Student: The target is a fasciclin domain-containing protein from the FCB group: MKIDTMFRTVLMVWVVSAFVACQQQTSAPEASASTAPTKGQSAVVDPDSKPHILQIALNSPDHTTLVKAVQAAGLEDVLTNAGPLTVFAPTNDAFAQLPEGTLDELLKPENKQTLARIIKFHAAPGKFTEDMLKDGMNLFMASGHYVKVEKKADGTYVHGAKIIGTVEASNGLIHVVDKVMLPPELQ

The starting minibinder is: QPETEEELFRELRRHWGFVRRQMLEELERRGDPSLEEYRELYRRSARSFEFMYGLMLESFRARQ

Backbone model:
């Protein structure tokens, strides 16, 4: 009892001390903007100057529900990864089309794994502009599923969700969609 | 759909290689001015394969 507690406490202190020594050189935003006399050069040639997918979603009034879901699933790092990644981002109106109580249930901590699977079902490895999404194409999603692409007279559909807008990001692409896509095992 | 972890890895590797090659070839064929931006994006994506496999593997194992 006491010995086991002391072992875990000592190990934690040792690891924390190593991190403190390592992060002592990176702890503060000490790089004041005053050291950037060539700011135009960095902003012009640096592809990372664009906002990444998470930043775009955080600043979107139409995607507050998606952001909440990503945070509840603990998947922020999916949207900030180097990519390239294509995210099919349902609007708040798309989430409102789910059966009553469905979203509230998915947001519970005990449903975190199911929520994470749904979020991963909305992300595809690679950067797929709308014209690269061909009719009949099987798109491989981050959840390990294939979904069908359909090109109709009125637009492009992915797993039955219509693309209604597209936003470029530093680590990929966002296609705004009008429905939440659900994996077949959850339908 | 992949039925095993080995199939999942193989499908992702095939997909990743296909996506990189076909996208870059398409942009090059079109003369798209964003070609170098896409090349750079894919060049720095080496860690993204491992990251994507980890995401897929987590969900795959949860379904077992």
């Amino acid at each position: 009892m006491k010995i086991d507690t002391m072992f875990r406490t000592v190990l934690m202190v040792w690891v924390v001390s190593a991190f403190v020594a390592c992060q002592q050189q990176t702890s503060a935003p000490e790089a004041s903007a005053s050291t950037a006399p060539t700011k135009g050069q960095s902003a012009v040639v640096d592809p990372d100057s664009k906002p990444h997918i998470l930043q775009i979603a955080l600043n979107s009034p139409d995607h507050t529900t998606l952001v909440k879901a990503v945070q509840a699933a603990g998947l922020e790092d999916v949207l900030t990864n180097a990519g390239p990644l294509t995210v099919f981002a349902p609007t708040n109106d798309a989430f409102a089309q789910l059966p009553e109580g469905t979203l509230d249930e998915l947001l519970k901590p005990e449903n975190k794994q199911t929520l994470a699977r749904i979020i991963k079902f909305h992300a595809a490895p690679g950067k797929f502009t709308e014209d690269m999404l061909k009719d009949g194409m099987n798109l491989f999603m981050a959840s390990g599923h294939y979904v069908k692409v359909e090109k109709k007279a009125d637009g492009t559909y992915v797993h039955g969700a219509k693309i209604i807008g597209t936003v470029e990001a530093s680590n990929g692409l966002i296609h705004v969609v009008d429905k939440v896509m659900l994996p077949p095992e959850l339908q | 759909q992949p039925e095993t972890e080995e199939e999942l890895f193989r499908e992702l590797r095939r997909h990743w290689g296909f996506v990189r090659r076909q996208m870059l070839e398409e942009l090059e064929r079109r003369g798209d001015p964003s070609l170098e931006e896409y090349r750079e994006l894919y060049r720095r994506s080496a860690r993204s394969f491992e990251f994507m496999y980890g995401l897929m593997l987590e969900s795959f194992r949860a379904r077992q």

Tutor: Every structure and binding outcome here comes from a prediction model, not from measurement.

Student: The first trial is L12→A, in the binder's first helix, where leucine rests against the target's F140. Does it cost any binding?

Tutor: No, predicted binding improves greatly, and this becomes the parent sequence. Alanine still meets F140, but the binder shifts: its P2 and E11 settle against target Y146, and L8 against G144, while contacts with P84, F128 and M132 are lost elsewhere. The smaller side chain probably lets this end of the helix sit closer.

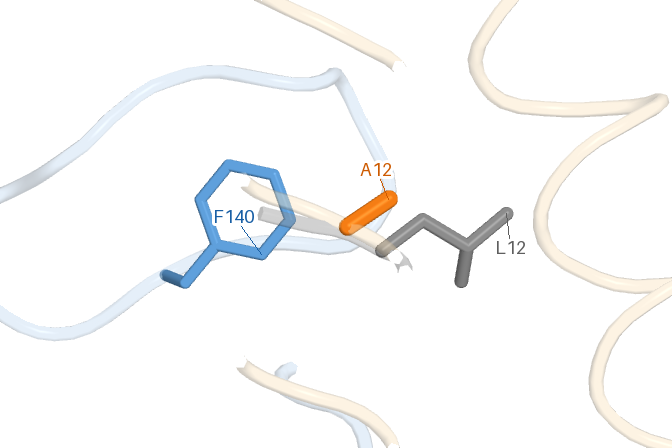
L12→A beside target F140, with the old binder overlaid on the new pose; old side chains are gray, new ones orange and target residues blue. The close-ups each come from a single predicted structure, whose polar contacts are dashed; the text follows the consensus of the predictions, so the two can differ.

Student: Next is Q22→E + E36→D + S59→E + R63→K. Q22 hydrogen-bonds to the target's K127 backbone and S59 to its K120; R63 lies against its H145, and E36 has no lasting contact. What's the verdict?

Tutor: Unfavorable, with much weaker predicted binding. The model cannot place this binder reliably. Disturbed polar contacts may be responsible, but no single change can be blamed.

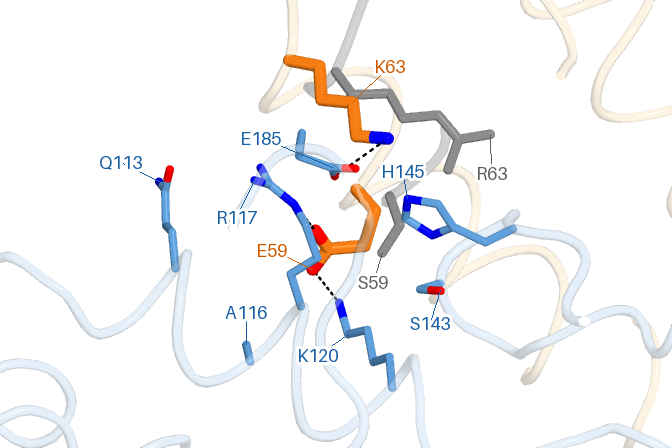
S59→E and R63→K near target R117, K120, H145 and E185.

Student: Y42, in the second helix, has no consistent target contact in the parent sequence. Is Y42→W a stronger binder?

Tutor: No, it is predicted to be far weaker, with no dependable placement. Tryptophan is bulkier, but the contacts don't explain the loss.

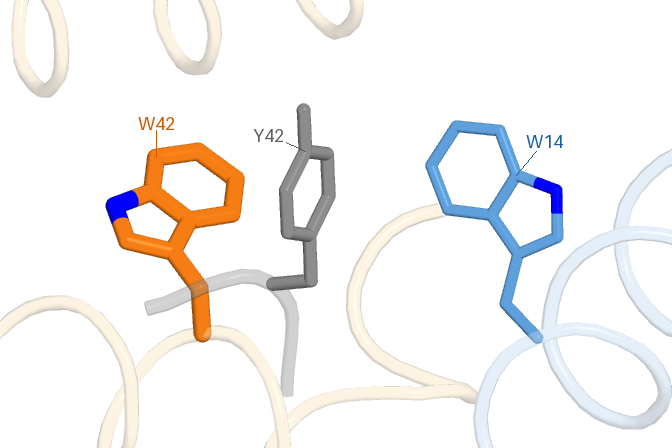
Y42→W near target W14, with the variant overlaid on the earlier pose.

Student: E6, early in the first helix, touches the target's I3. Is E6→L positive, negative or null for affinity?

Tutor: Strongly negative, most likely, by the prediction. Leucine seems a natural partner for isoleucine, yet no convincing complex emerges, and that contact doesn't tell us why.

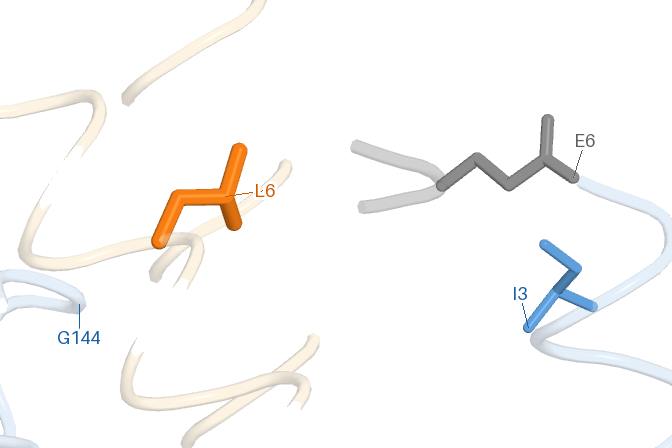
E6→L near target I3 and G144, with the variant overlaid on the earlier pose.

Student: R63, at the end of the second helix, leans on target H145. R63→Q: good idea or bad?

Tutor: Bad, as modelled; binding drops sharply. Glutamine reaches target R117 and hydrogen-bonds to E185, but the binder shifts and gives up the Y146 and G144 contacts gained with L12→A. Renewed contact with F128 and M132 doesn't compensate. Arginine's length and charge may help hold the better arrangement.

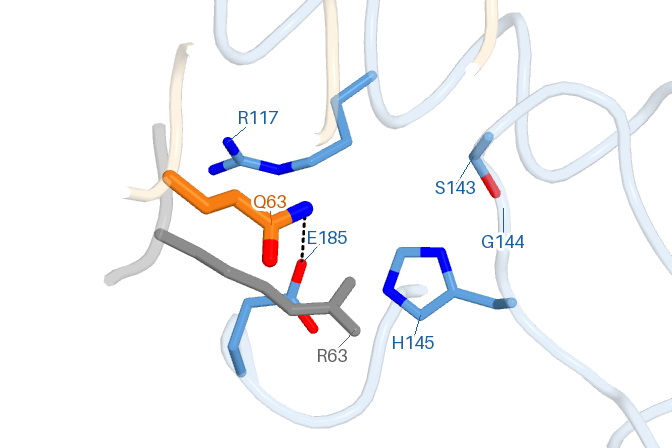
R63→Q among target R117, H145 and E185.

Student: Now E6→K + E11→D + A12→G + R20→H. On the target, E6 touches I3, E11 and A12 meet F140, E11 also hydrogen-bonds to Y146, and R20 grazes W14. Do we lose anything?

Tutor: Yes, a great deal of predicted binding, and the placement becomes uncertain. Aspartate may be too short for Y146, and glycine may loosen the helix, but these effects aren't separated.

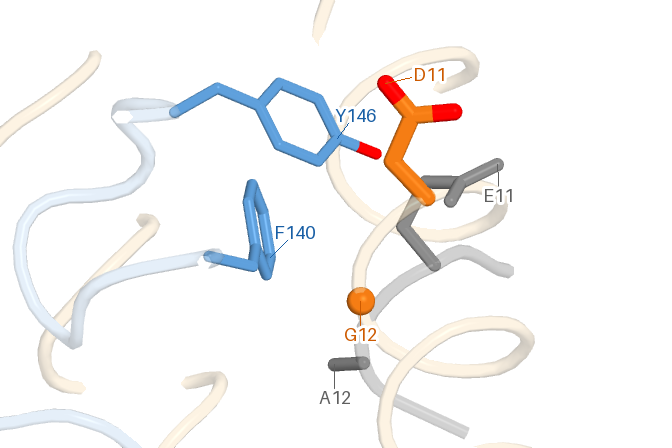
E11→D and A12→G beside target F140 and Y146.

Student: Y53, in the second helix, makes no regular target contact. What's the verdict on Y53→T?

Tutor: Unfavorable: predicted binding is weaker. Threonine only brushes target F7, and contacts appear elsewhere with I3, G83 and P125, which doesn't account for a decline. Perhaps the β-branched threonine supports the helix less well.

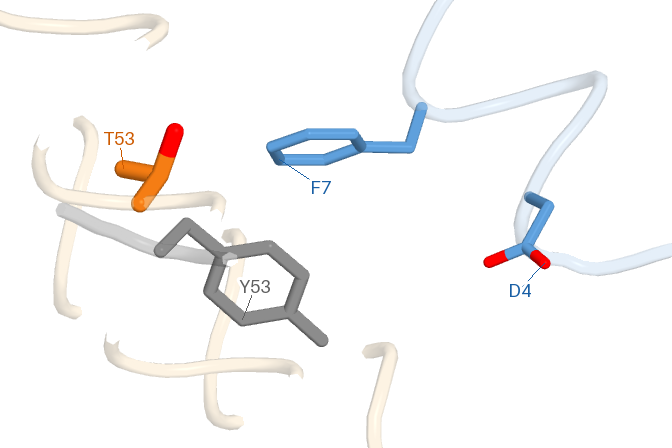
Y53→T near target D4 and F7.

Student: F51, on the same helix, lies against target D77, V78 and N81. Does F51→V bind more strongly than the parent sequence?

Tutor: No, it is predicted to be about equivalent, so we keep the parent sequence. The binder shifts and valine loses those contacts, suggesting the ring contributes little overall.

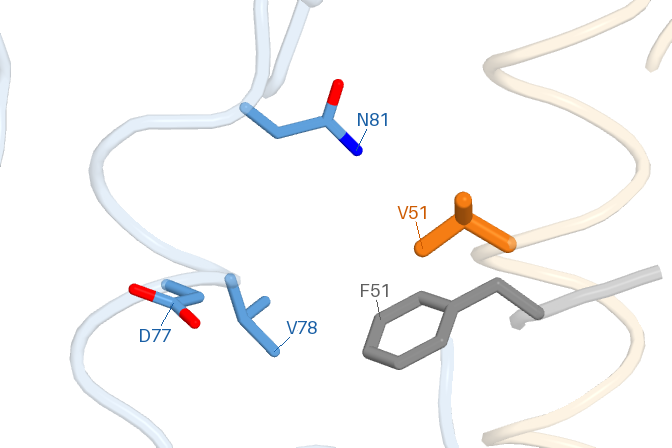
F51→V beside target D77, V78 and N81.

Student: W16, in the first helix, sits against target P125. How would you rate W16→F?

Tutor: Null, most likely, in the model, and it isn't adopted. Phenylalanine keeps P125 and adds target W14. Binder M52 gains L85 and P125, and L55 gains V78, while A12 leaves F140. Either aromatic ring seems able to cover the proline.

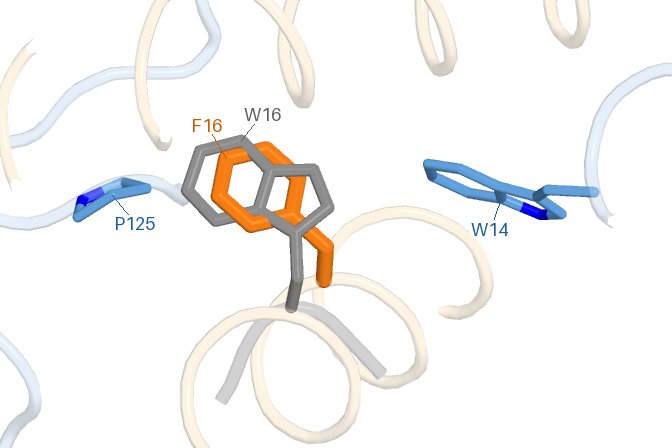
W16→F with target W14 and P125.

Student: L35, near the start of the second helix, has no stable target contact. Is L35→P a good idea?

Tutor: Neither good nor bad; predicted binding holds steady. Proline also stays clear of the target. It often breaks helices, but is probably tolerated this near a helix's beginning.

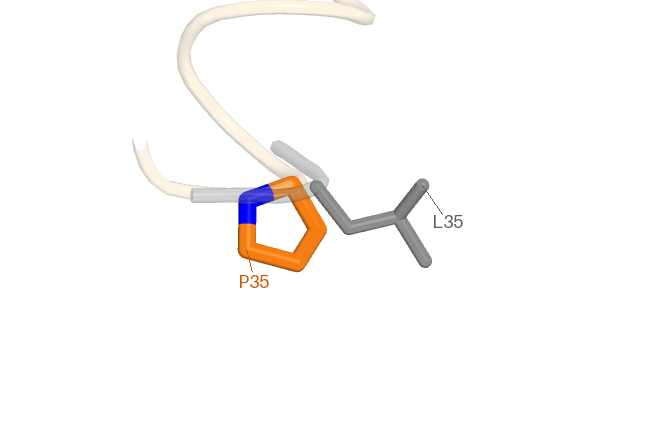
L35→P, with the old binder overlaid on the new pose and no target residue close enough to draw.

Student: H15, in the first helix, hydrogen-bonds to the target's P125 backbone and nestles against P125, F128 and F140. Does H15→N cost us?

Tutor: Yes, heavily, according to the prediction. Asparagine retains only F140, the binder shifts, and its W16 loses P125 too, despite some gains along the second helix. Histidine apparently suits this spot by offering both a hydrogen bond and a flat ring for the hydrophobic surface.

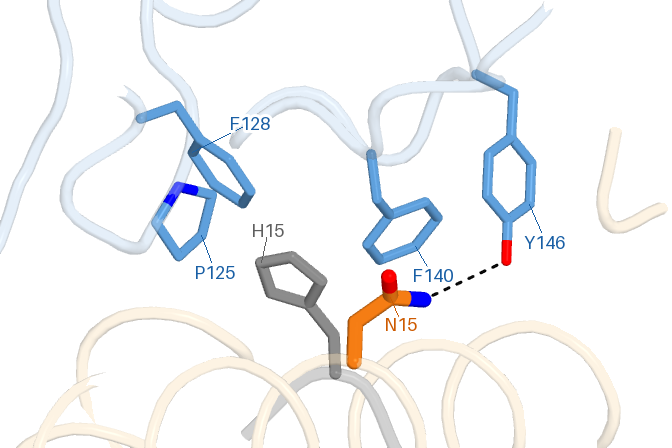
H15→N among target P125, F128 and F140.

Student: Then V19→L + E50→D + L55→A + R63→A. V19 fits against target P84, P125 and G126. L55 touches target K120, with a backbone hydrogen bond; R63 meets H145, and E50 has no persistent partner. Your verdict?

Tutor: Very unfavorable in the prediction, with no trustworthy bound structure. Leucine might crowd V19's site, while the alanines remove contact surface. Losing R63 has already hurt alone, but the blame here can't be divided.

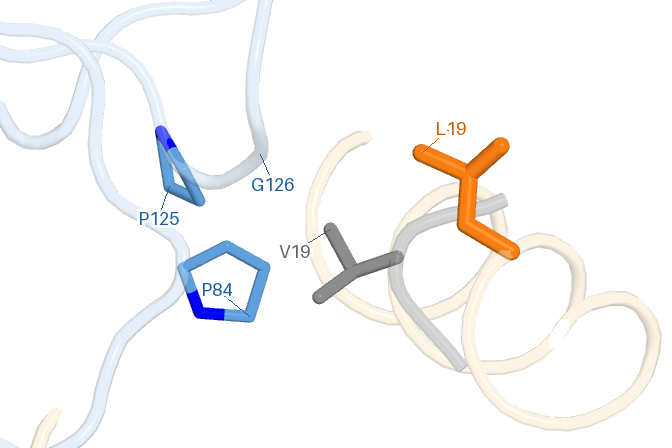
V19→L near target P84, P125 and G126, with the variant overlaid on the earlier pose.

Student: What about L55→Y alone, replacing that leucine against target K120? Is it stronger?

Tutor: No, modelled binding is far weaker. Tyrosine keeps the K120 interactions and adds target L75 and V78, but the binder moves: its F18 leaves F128, and V19 trades P84 and P125 for F128. The large ring plausibly gains local contact at the first helix's expense.

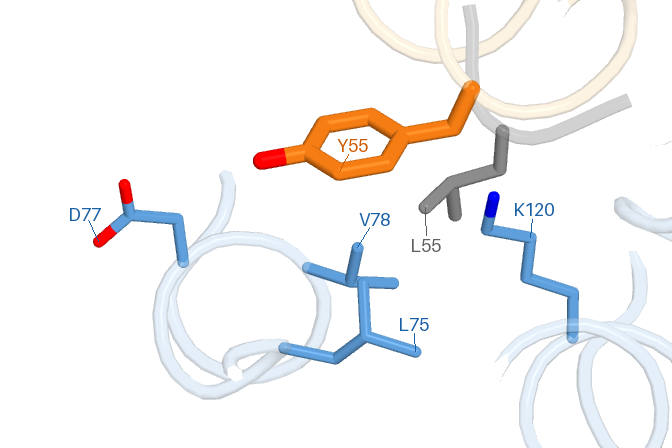
L55→Y near target L75, V78 and K120, with the old binder overlaid on the new pose.

Student: Rate E6→V + L35→Q + E50→S + L55→V. E6 touches target I3 and L55 touches K120; the other two have no firm contacts.

Tutor: Most likely null for predicted affinity, so the parent sequence stays. The pose shifts, and V55 keeps the K120 interactions while adding V78. V6 loses I3, Q35 skims target M6, and S50 stays free. A compact hydrophobic residue seems acceptable at 55, and glutamate isn't indispensable at 6, at least in this combination.

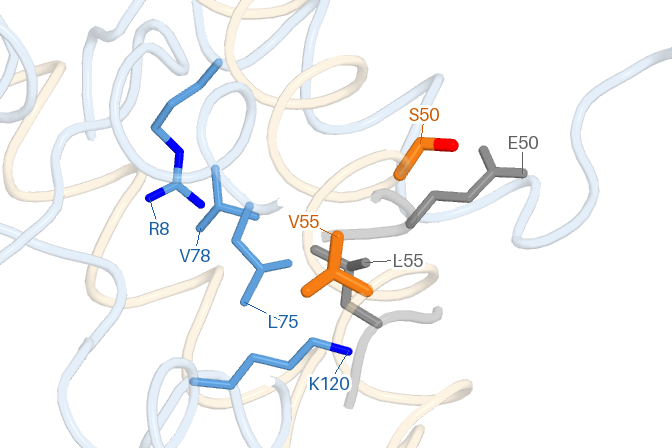
L55→V and E50→S with target R8, L75, V78 and K120.

Student: Take W16→F + R44→L + S48→Q + F51→V. On the target, W16 meets P125, R44 rests on A82, S48 just reaches N81 and G83, and F51 covers D77, V78 and N81. Good idea or bad?

Tutor: Good; predicted affinity rises, and this becomes the parent sequence. Q48 hydrogen-bonds to N81 and the G83 backbone, F16 keeps P125, and L44 and V51 only graze A82 and N81, respectively. As the binder shifts, its M52 gains L85 and P125, and L55 gains V78. W16→F and F51→V were each neutral alone, so glutamine's longer reach is a tempting explanation, but R44→L or the combination could matter too.

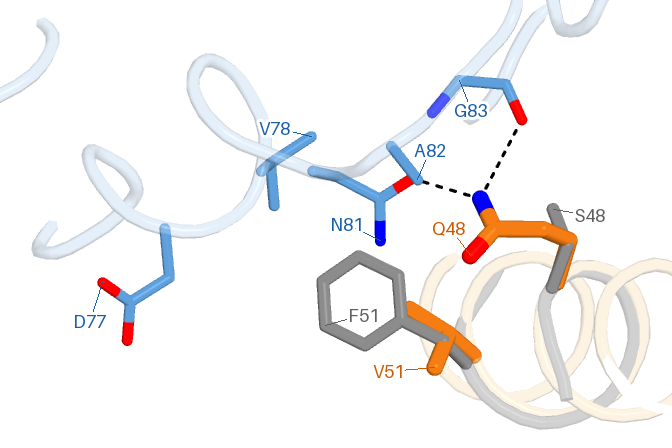
S48→Q and F51→V beside target D77, V78, N81, A82 and G83.

Student: R29, late in the first helix, has no sustained target contact. Does R29→W cost anything?

Tutor: No, predicted binding holds about level, and the change isn't kept. Tryptophan finds no partner either, presumably because this position lies outside the interface.

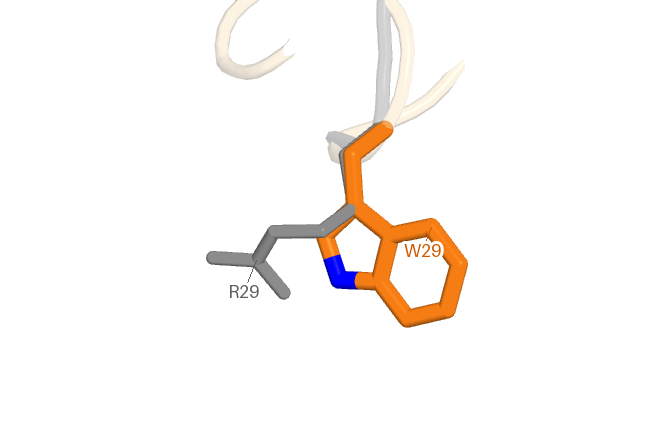
R29→W, with the old binder overlaid on the new pose and no target residue near enough to show.

Student: Which design comes out best overall?

Tutor: The one carrying L12→A + W16→F + R44→L + S48→Q + F51→V, predicted to bind far better than the start, with a confidently modelled interface: QPETEEELFREARRHFGFVRRQMLEELERRGDPSLEEYRELYRLSARQFEVMYGLMLESFRARQ

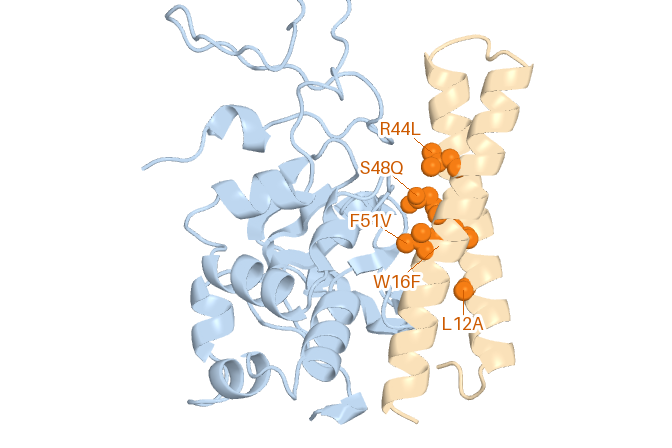
The final complex, with the target pale blue, the binder pale orange and side chains that differ from the start as orange spheres.

Student: So what does this target want from a binder?

Tutor: The predictions favor covering its hydrophobic surface around P84, P125, F128 and F140, with polar contacts alongside. On the binder's first helix, that means alanine rather than leucine at 12, histidine at 15 and an aromatic ring at 16. The best design also keeps E11 bonded to target Y146, V19 against P84 and P125, and Q22 bonded to the K127 backbone, though none was varied alone.

On the second helix, the favored arrangement has Q48 hydrogen-bonding to the target's N81–G83 loop, and M52 and M56 against P125. A moderate-sized hydrophobic residue at 55 joins E58 and S59 around target K120, and arginine at 63 lies by H145. Positions 29, 35 and 51 tolerate the changes tried.

The predictions disfavor losing the ring at 15, shortening 63 or putting tyrosine at 55. They also disfavor E6→L, Y42→W and Y53→T, so a residue with little target contact isn't automatically free to change. Extra local contacts can be a poor trade when they unseat the rest of the binder.